# Shaping a minibinder for an XkdX family protein

The target is an XkdX family protein from Clostridium perfringens, or possibly one domain of it.

Target sequence: MAYELCKFQIQGGNYNKKEMEENLILFKMTNQLTSQQYLELYNMINPVVIAQPKVEESNVVVTPTETKVIEPQA

Starting binder, 86 residues: SIDELERKFRDALRRGGGREVQRIVRRAERRQEAFARVAAAAAAARGISPPSSPFRALSPEQQEEAVDILQDTASELKSLIRRYSQ

Predicted complex (target, then binder):
């Protein structure tokens, strides 16, 4: 339920960004969020910071496969 | 600073805070599960099919109350971290 509650707050815009980032990492470390859920929610509040470096680096090195599917995030 | 919070939390766990963390988290999970069960029962009493997710079974007021429980949990964890960081 933590995932849906955090997502609800972020989508509603009724949250403090610094506080939410702190809460997300705490919920991840206490297994209330999976790592995928953590990353999804984190990217919802920090979309610009993560997308640019990840695309450039991951597209060639991390995803050596021909499928760019793993790479398309933003 | 998020990296610093993660490091402090990891240190608190190593210093024996893990049992208190488990108690905090388990209590929060029990409160959330109890909320979901009450909401599901209320939906059933109204003849409405229960939603696929426990959160969607909550009324808007119940959703806000569930958010408060989650925020209390985070505050308790932050207080624990602060105590072990002294």
């Amino acid at each position: 339920m933590a995932y849906e509650l955090c997502k609800f707050q972020i989508q509603g815009g009724n949250y403090n960004k610094k506080e939410m980032e702190e809460n997300l990492i705490l919920f991840k470390m206490t297994n209330q969020l999976t790592s995928q859920q953590y990353l999804e929610l984190y990217n919802m509040i920090n979309p610009v910071v993560i997308a640019q470096p990840k695309v450039e680096e991951s597209n060639v090195v991390v995803t050596p496969t021909e499928t760019k599917v793993i790479e398309p995030q933003a | 600073s998020i990296d610093e919070l993660e490091r402090k939390f990891r240190d608190a766990l190593r210093r024996g805070g893990g049992r208190e963390v488990q108690r905090i988290v388990r209590r929060a999970e029990r409160r959330q599960e109890a909320f979901a069960r009450v909401a599901a029962a209320a939906a059933a009493a109204r003849g409405i099919s229960p939603p696929s997710s426990p959160f969607r079974a909550l009324s808007p007021e119940q959703q806000e109350e569930a958010v408060d429980i989650l925020q209390d949990t985070a505050s308790e964890l932050k207080s624990l971290i602060r105590r072990y960081s002294q």

The site is mostly helical. One patch includes the target's Ala2, Glu4, Leu5, Phe8 and Gln9. The other offers its hydrophobic Ile25, Leu26, Phe27 and Met29, flanked by Glu21, Glu22, Asn23 and Thr30. The binder meets them with three helices and a loop, and all mutations are in the binder.

The structures and binding outcomes here are predictions, with no experimental measurements behind them.

## Candidate 1

Problem: Isoleucine 2 changes to valine, leucine 5 to phenylalanine, valine 21 to alanine and glutamate 29 to aspartate. Binder Ile2 touches target Glu21 and Ile25, binder Leu5 meets target Glu22 and Leu26, and the others make little or no contact. Does predicted affinity improve?

Solution: No, it is about equal, so the start remains the running best. Val2 loses target Glu21 while Phe5 adds target Ile25, possibly an even trade.

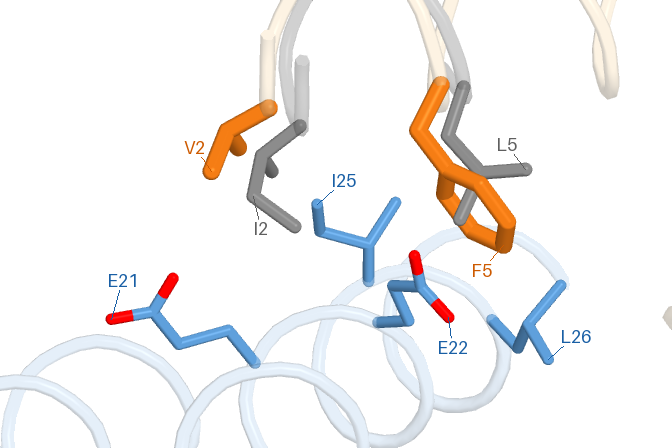
Leucine 5 to phenylalanine and isoleucine 2 to valine, old side chains gray and new orange, with target Glu21, Glu22, Ile25 and Leu26 in blue. Each close-up shows one of several predicted models, with close polar atoms joined by dashes; the text follows the consensus of the predictions, so the two can differ.

## Candidate 2

Problem: Arginine 56, a loop residue without steady target contact, changes to lysine. How well is this binder expected to bind?

Solution: Probably about as well as before. Lysine keeps the positive charge and likewise finds no partner.

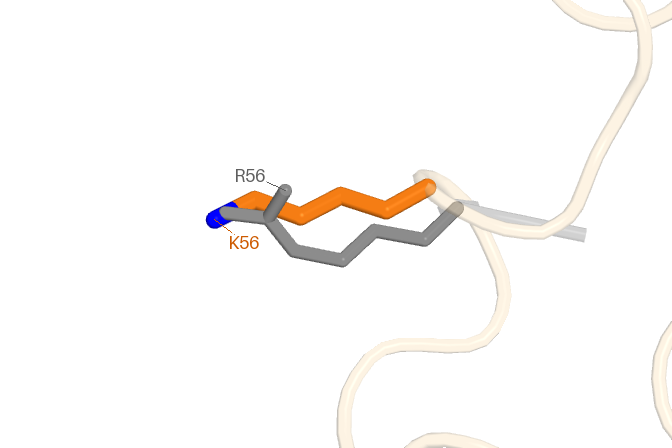
Arginine 56 to lysine, with no target residue near enough to draw.

## Candidate 3

Problem: Glutamate 6 changes to glutamine, phenylalanine 9 to tryptophan, glutamine 63 to glutamate and leucine 77 to glutamate. Between them, Glu6, Phe9 and Leu77 cover target Leu26, Met29 and Thr30, while Gln63 grazes target Leu5 and Phe8. How does the modelled interaction change?

Solution: It is greatly diminished, and no reliable bound arrangement emerges. Putting a charge at position 77 against hydrophobic target Leu26 is a plausible cause, but that mutation is never tested alone.

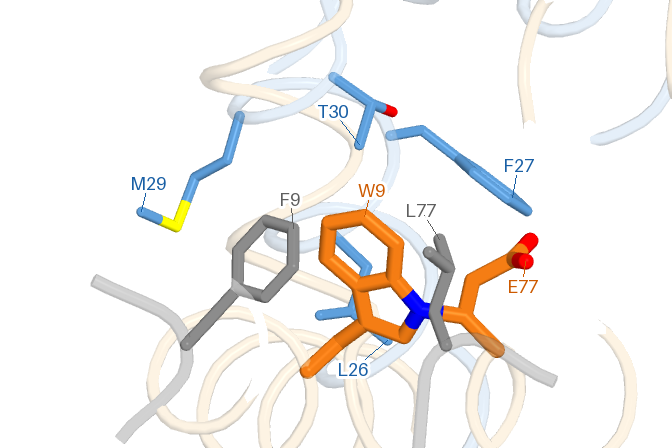
Phenylalanine 9 to tryptophan and leucine 77 to glutamate, laid onto the earlier pose beside target Leu26, Phe27, Met29 and Thr30.

## Candidate 4

Problem: Phenylalanine 9 changes to leucine, alanine 12 to phenylalanine, glycine 18 to glutamate and phenylalanine 55 to glycine. Only Phe9, on target Leu26, Met29 and Thr30, and Phe55, on target Glu4, Leu5 and Phe8, start in contact. Gain, loss or no change in predicted binding?

Solution: Loss. Leu9 gives up target Thr30, Gly55 holds nothing, and binder Ser53 loses its hydrogen bond to target Glu4. Removing the loop's ring may both uncover the patch and loosen the backbone, though the other mutations could contribute.

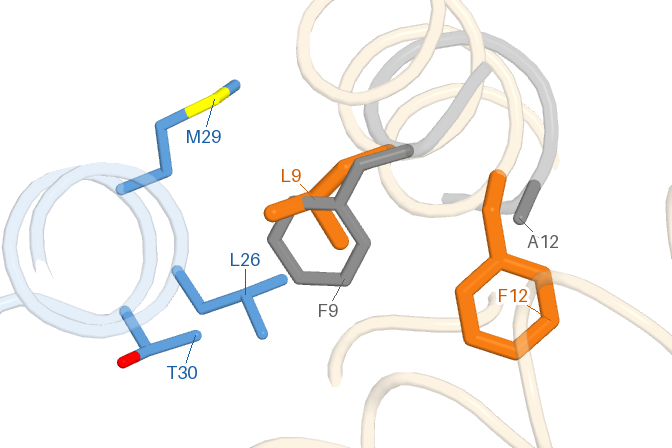
Phenylalanine 9 to leucine and alanine 12 to phenylalanine, with target Leu26, Met29 and Thr30.

## Candidate 5

Problem: Glutamate 6 changes to proline, phenylalanine 9 to leucine, proline 54 to serine and glutamine 71 to leucine. The first two share target Met29, and the others skim target Met1 and Gln9, respectively. Is it true that predicted binding is unaffected?

Solution: Yes, essentially. Pro6 reaches target Ile25 and Met29, while Leu9 keeps only Met29. Proline usually strains a helix, but may be tolerable this near its beginning.

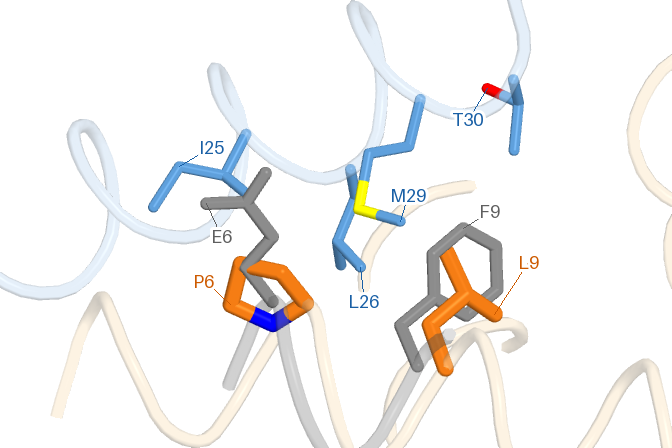
Phenylalanine 9 to leucine and glutamate 6 to proline, with target Ile25, Leu26, Met29 and Thr30.

## Candidate 6

Problem: Threonine 73, which just brushes target Gln32, changes to isoleucine. Does this give better predicted affinity than the running best has?

Solution: No, about equal affinity. Ile73 rests against target Phe27, a suitable hydrophobic partner. Contacts around target Ala2, Glu4 and Leu5 rearrange, and gains and losses may cancel.

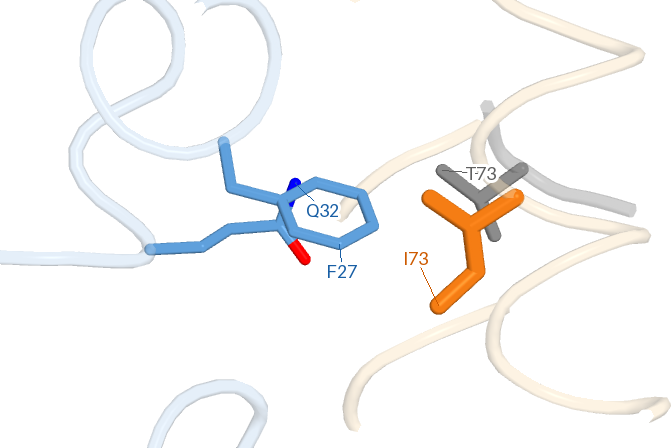
Threonine 73 to isoleucine, with target Phe27 and Gln32.

## Candidate 7

Problem: Leucine 5 changes to phenylalanine, valine 25 to leucine, arginine 56 to histidine and lysine 78 to isoleucine. Binder Leu5 and Lys78 touch target Glu22 and Leu26, with Lys78 salt-bridging to that glutamate and hydrogen-bonding to target Asn23. Val25 meets target Thr30 and Gln32, and Arg56 is unengaged. How well is this binder expected to bind?

Solution: Probably less well than before. Phe5 adds target Ile25, but Leu25 keeps only target Thr30, and Ile78 only target Leu26. Losing the charge pair may explain the drop, although its effect is not isolated.

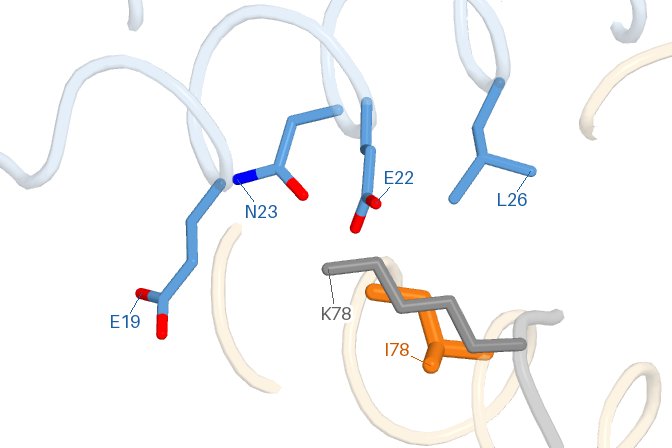
Lysine 78 to isoleucine, with target Glu19, Glu22, Asn23 and Leu26.

## Candidate 8

Problem: Glutamate 6 changes to phenylalanine, phenylalanine 9 to histidine, phenylalanine 55 to valine and alanine 74 to leucine. The first two touch target Met29, Phe55 covers target Glu4, Leu5 and Phe8, and Ala74 sits against target Asn23 and Phe27. What happens to the modelled interaction?

Solution: It is sharply diminished, and the binder cannot be placed with confidence. Leucine may crowd the space that alanine fills, while both replaced phenylalanines take hydrophobic surface with them.

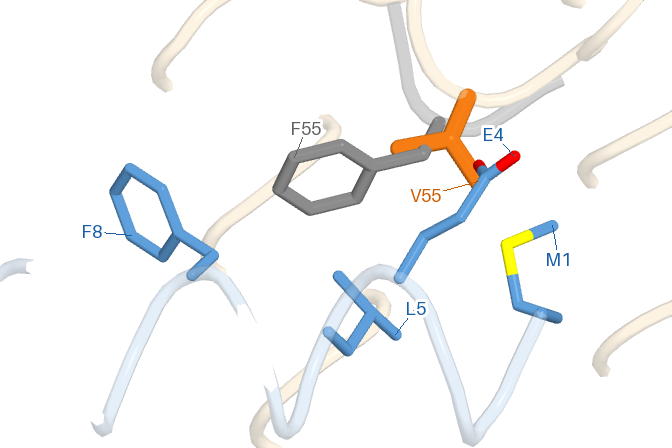
Phenylalanine 55 to valine, with target Met1, Glu4, Leu5 and Phe8.

## Candidate 9

Problem: Glutamate 6, lying against target Met29, changes to phenylalanine on its own. Gain, loss or no change in computed binding?

Solution: No appreciable change. Phe6 touches the same methionine, which suggests that the previous candidate's drop depends on its other mutations.

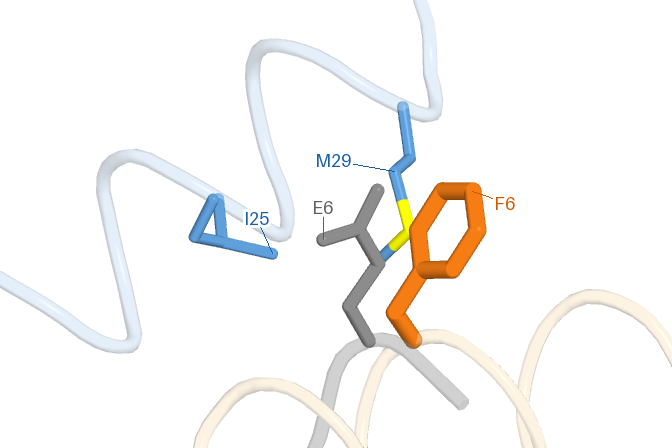
Glutamate 6 to phenylalanine, with target Ile25 and Met29.

## Candidate 10

Problem: Isoleucine 2, beside target Glu21 and Ile25, changes to arginine. Would predicted binding be unaffected?

Solution: Yes, essentially. Arg2 keeps target Ile25 but approaches the like-charged target Lys28. A new salt bridge from binder Glu6 to that lysine may offset the repulsion.

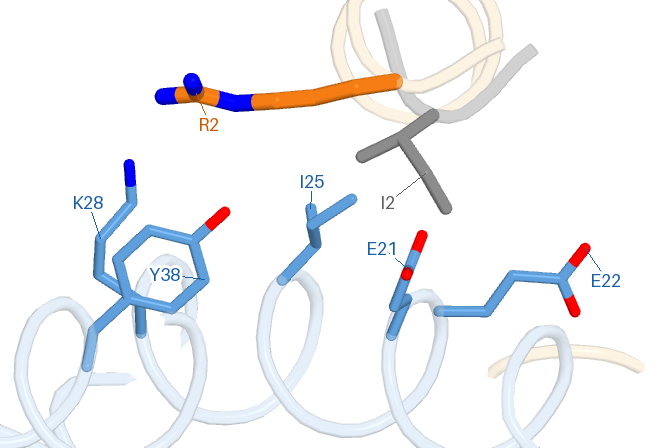
Isoleucine 2 to arginine, with target Glu21, Glu22, Ile25, Lys28 and Tyr38.

## Candidate 11

Problem: Isoleucine 2 changes to leucine, alanine 28 to serine, glutamate 33 to alanine and phenylalanine 55 to tyrosine. Ile2 touches target Glu21 and Ile25, Phe55 covers target Glu4, Leu5 and Phe8, and the other two lack steady contacts. Does predicted affinity improve?

Solution: Yes, and all four mutations carry forward in the new running best. Leu2 meets target Glu21 and Glu22, Ser28 grazes target Gln32, and Tyr55 keeps the ring's partners. The binder's own Gln32 now touches target Ala2 and Leu5 and hydrogen-bonds to the Ala2 backbone, while binder Ser53 and Lys78 lose their hydrogen bonds. Candidate 9 shows the same rearrangement without benefit, so the cause of the gain is unclear.

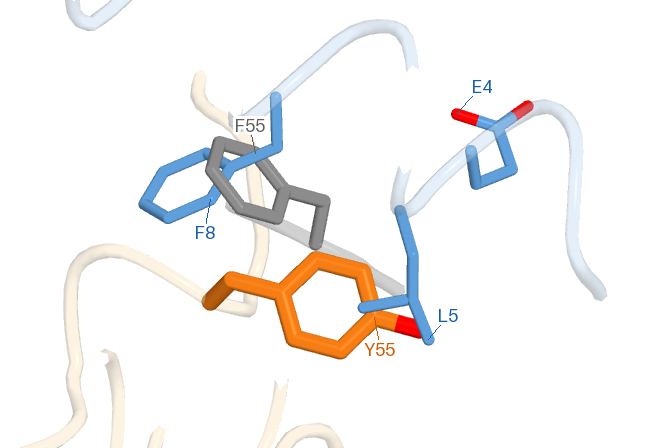
Phenylalanine 55 to tyrosine, with the old binder laid onto the new pose beside target Glu4, Leu5 and Phe8.

## Candidate 12

Problem: Valine 67, in the third helix and currently touching target Gln9, changes to isoleucine. How well is this binder expected to bind?

Solution: Probably far better than before, and it becomes the running best. Ile67 keeps target Gln9 and reaches target Phe8, and binder Ala66 regains target Leu5. The extra carbon likely fills a gap beside the aromatic ring, burying more hydrophobic surface while preserving valine's branched shape.

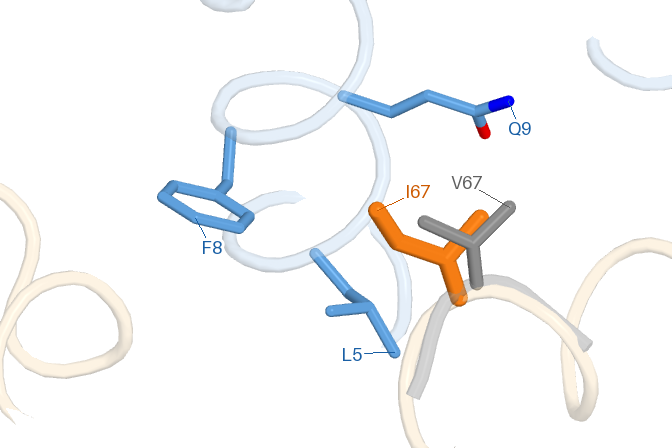
Valine 67 to isoleucine, with target Leu5, Phe8 and Gln9.

## Candidate 13

Problem: Arginine 56, which now leans on target Phe8, changes to lysine. How does this alter the modelled interaction?

Solution: It leaves it about the same. Lys56 also touches that ring, presumably because either long side chain can lie against it.

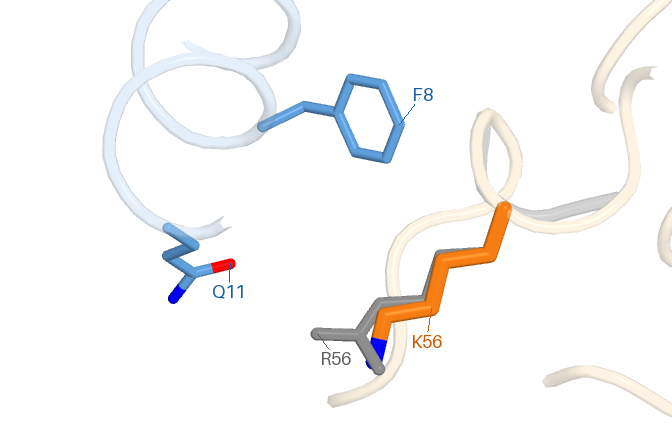
Arginine 56 to lysine, with target Phe8 and Gln11.

## Candidate 14

Problem: Alanine 34, in the second helix and without steady target contact, changes to proline. Gain, loss or no change in predicted binding?

Solution: Loss. Pro34 makes no contact either, but binder Gln32 loses target Leu5 and its hydrogen bond to target Ala2, and binder Leu70 loses target Cys6. Proline cannot donate a backbone hydrogen bond, so it probably distorts the helix that positions Gln32.

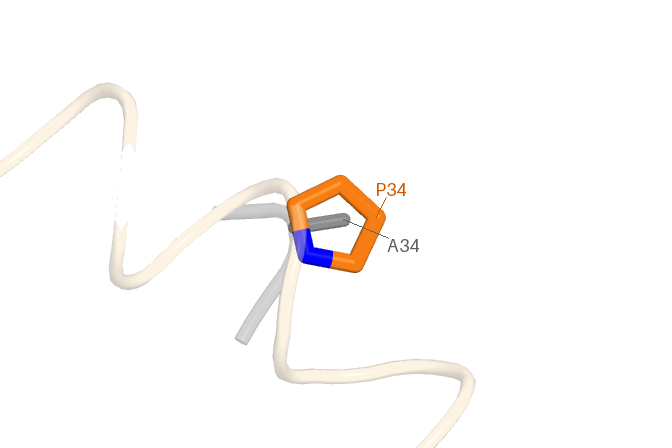
Alanine 34 to proline, with no target residue close enough to show.

## Candidate 15

Problem: Glutamine 62, a third-helix residue with no regular target partner, changes to leucine. Is it true that computed binding is unaffected?

Solution: Yes, essentially. Leu62 also stays off the target, so its hydrophobic surface apparently goes unused.

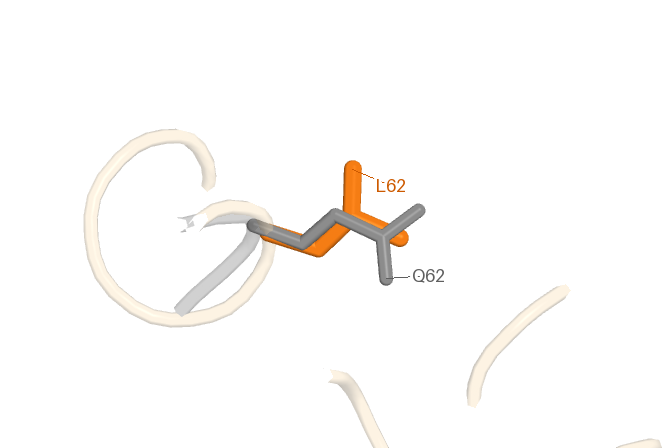
Glutamine 62 to leucine, with no target residue in range.

## Candidate 16

Problem: Leucine 2 changes to phenylalanine, glutamate 6 to glutamine, phenylalanine 9 to tyrosine and serine 28 to methionine. On the target, Leu2 touches Glu21 and Glu22, Glu6 touches Met29, Phe9 covers Leu26, Met29 and Thr30, and Ser28 skims Gln32. Does predicted affinity exceed that of the running best?

Solution: No, it is far poorer. Gln6 keeps its partner and Met28 settles against target Gln32, but Phe2 shifts to target Ile25 and Tyr9 loses target Leu26. The hydrogen bond to target Ala2 also disappears. Three enlarged side chains may together unseat the binder.

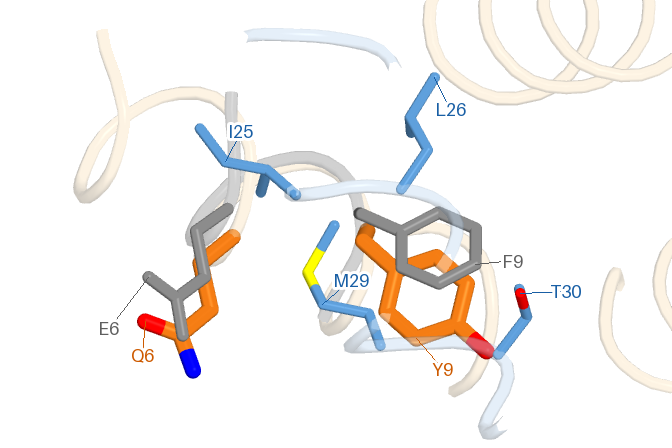
Phenylalanine 9 to tyrosine and glutamate 6 to glutamine, with target Ile25, Leu26, Met29 and Thr30.

## Candidate 17

Problem: Phenylalanine 9, on target Leu26, Met29 and Thr30, changes to leucine alone. How well is this binder expected to bind?

Solution: Probably about as well as before. Leu9 keeps the first two partners, and binder Val21 replaces Val25 on target Thr30. A hydrophobic side chain without a ring seems sufficient, which points to other mutations behind candidate 4's loss.

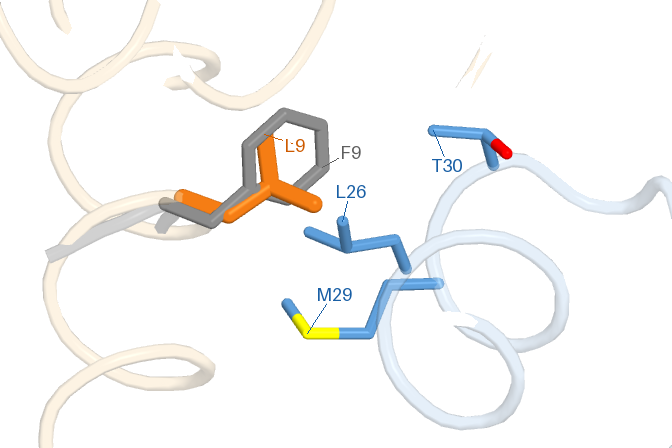
Phenylalanine 9 to leucine, with target Leu26, Met29 and Thr30.

## Candidate 18

Problem: Arginine 10, in the first helix against target Met29, changes to lysine. How does the modelled interaction respond?

Solution: It is essentially unaltered, despite some contacts lost elsewhere. Lys10 still touches the methionine, probably through a similar hydrocarbon stem.

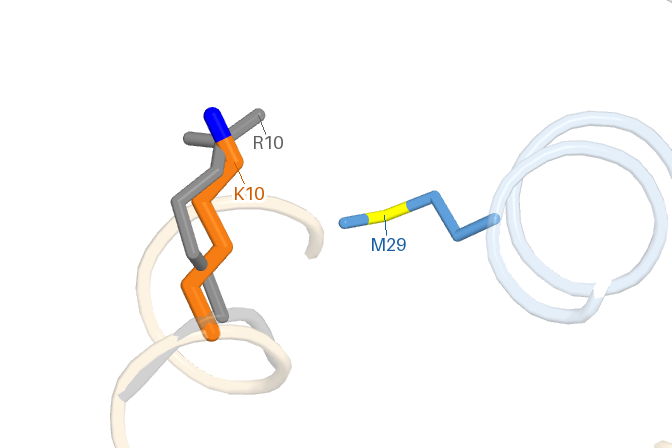
Arginine 10 to lysine, with target Met29.

## Candidate 19

Problem: Valine 38 changes to arginine, serine 52 to glutamate, arginine 56 to tyrosine and glutamine 71 to serine. Only Arg56 has a steady partner, target Phe8. Gain, loss or no change in predicted binding?

Solution: A large loss. Tyr56 keeps that partner and the other three stay unengaged, but binder Ile67 loses target Phe8 and Ala66 loses target Leu5. These are the contacts gained in candidate 12, so their loss may matter, though no single mutation can be blamed.

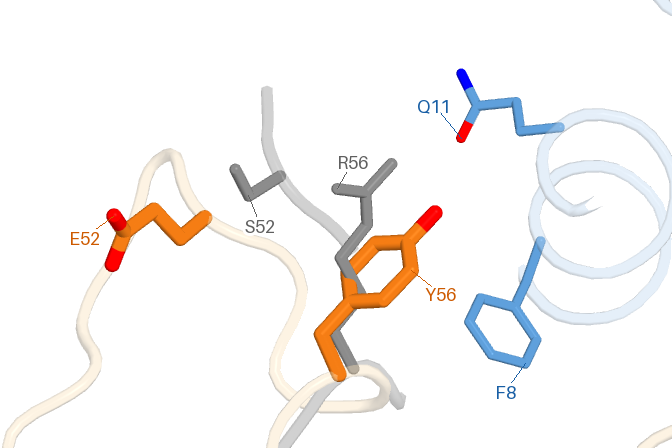
Arginine 56 to tyrosine and serine 52 to glutamate, with target Phe8 and Gln11.

## The final design

The overall best is candidate 12, predicted to bind far better than the start. It carries isoleucine 2 to leucine, alanine 28 to serine, glutamate 33 to alanine, phenylalanine 55 to tyrosine and valine 67 to isoleucine.

Final sequence: SLDELERKFRDALRRGGGREVQRIVRRSERRQAAFARVAAAAAAARGISPPSSPYRALSPEQQEEAIDILQDTASELKSLIRRYSQ

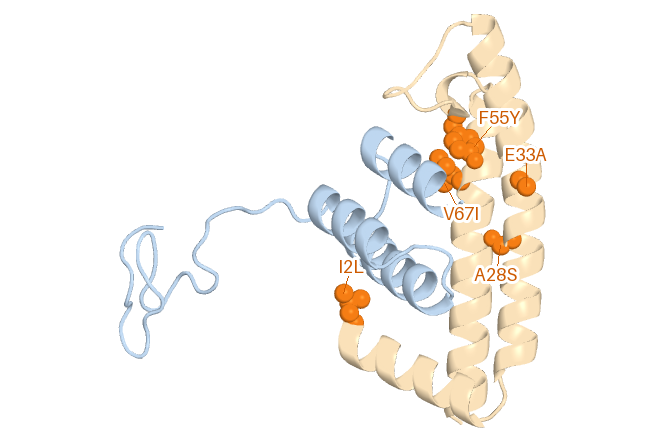
The whole final complex, target pale blue and binder pale orange, with side chains that differ from the start as orange spheres.

## What this target wants

Around target Leu5, Phe8 and Gln9, the predictions favor close hydrophobic packing. Isoleucine at binder position 67 has the clearest support, and an aromatic ring at 55 has support from combined mutations. An unbroken second helix appears to hold binder Gln32 against the backbone of target Ala2.

Around target Leu26, Phe27 and Met29, they favor phenylalanine or leucine at binder position 9. The best design also keeps leucines at 5, 70 and 77, a small alanine at 74, and a lysine at 78 paired with target Glu22. Binder positions 2 and 6 tolerate varied chemistry, and 10 and 56 accept lysine or arginine.

The predictions argue against proline at 34. Less certainly, because these mutations come in groups, they disfavor removing the ring at 55, a polar ring at 9, bulk at 74, a negative charge at 77 and losing the positive charge at 78.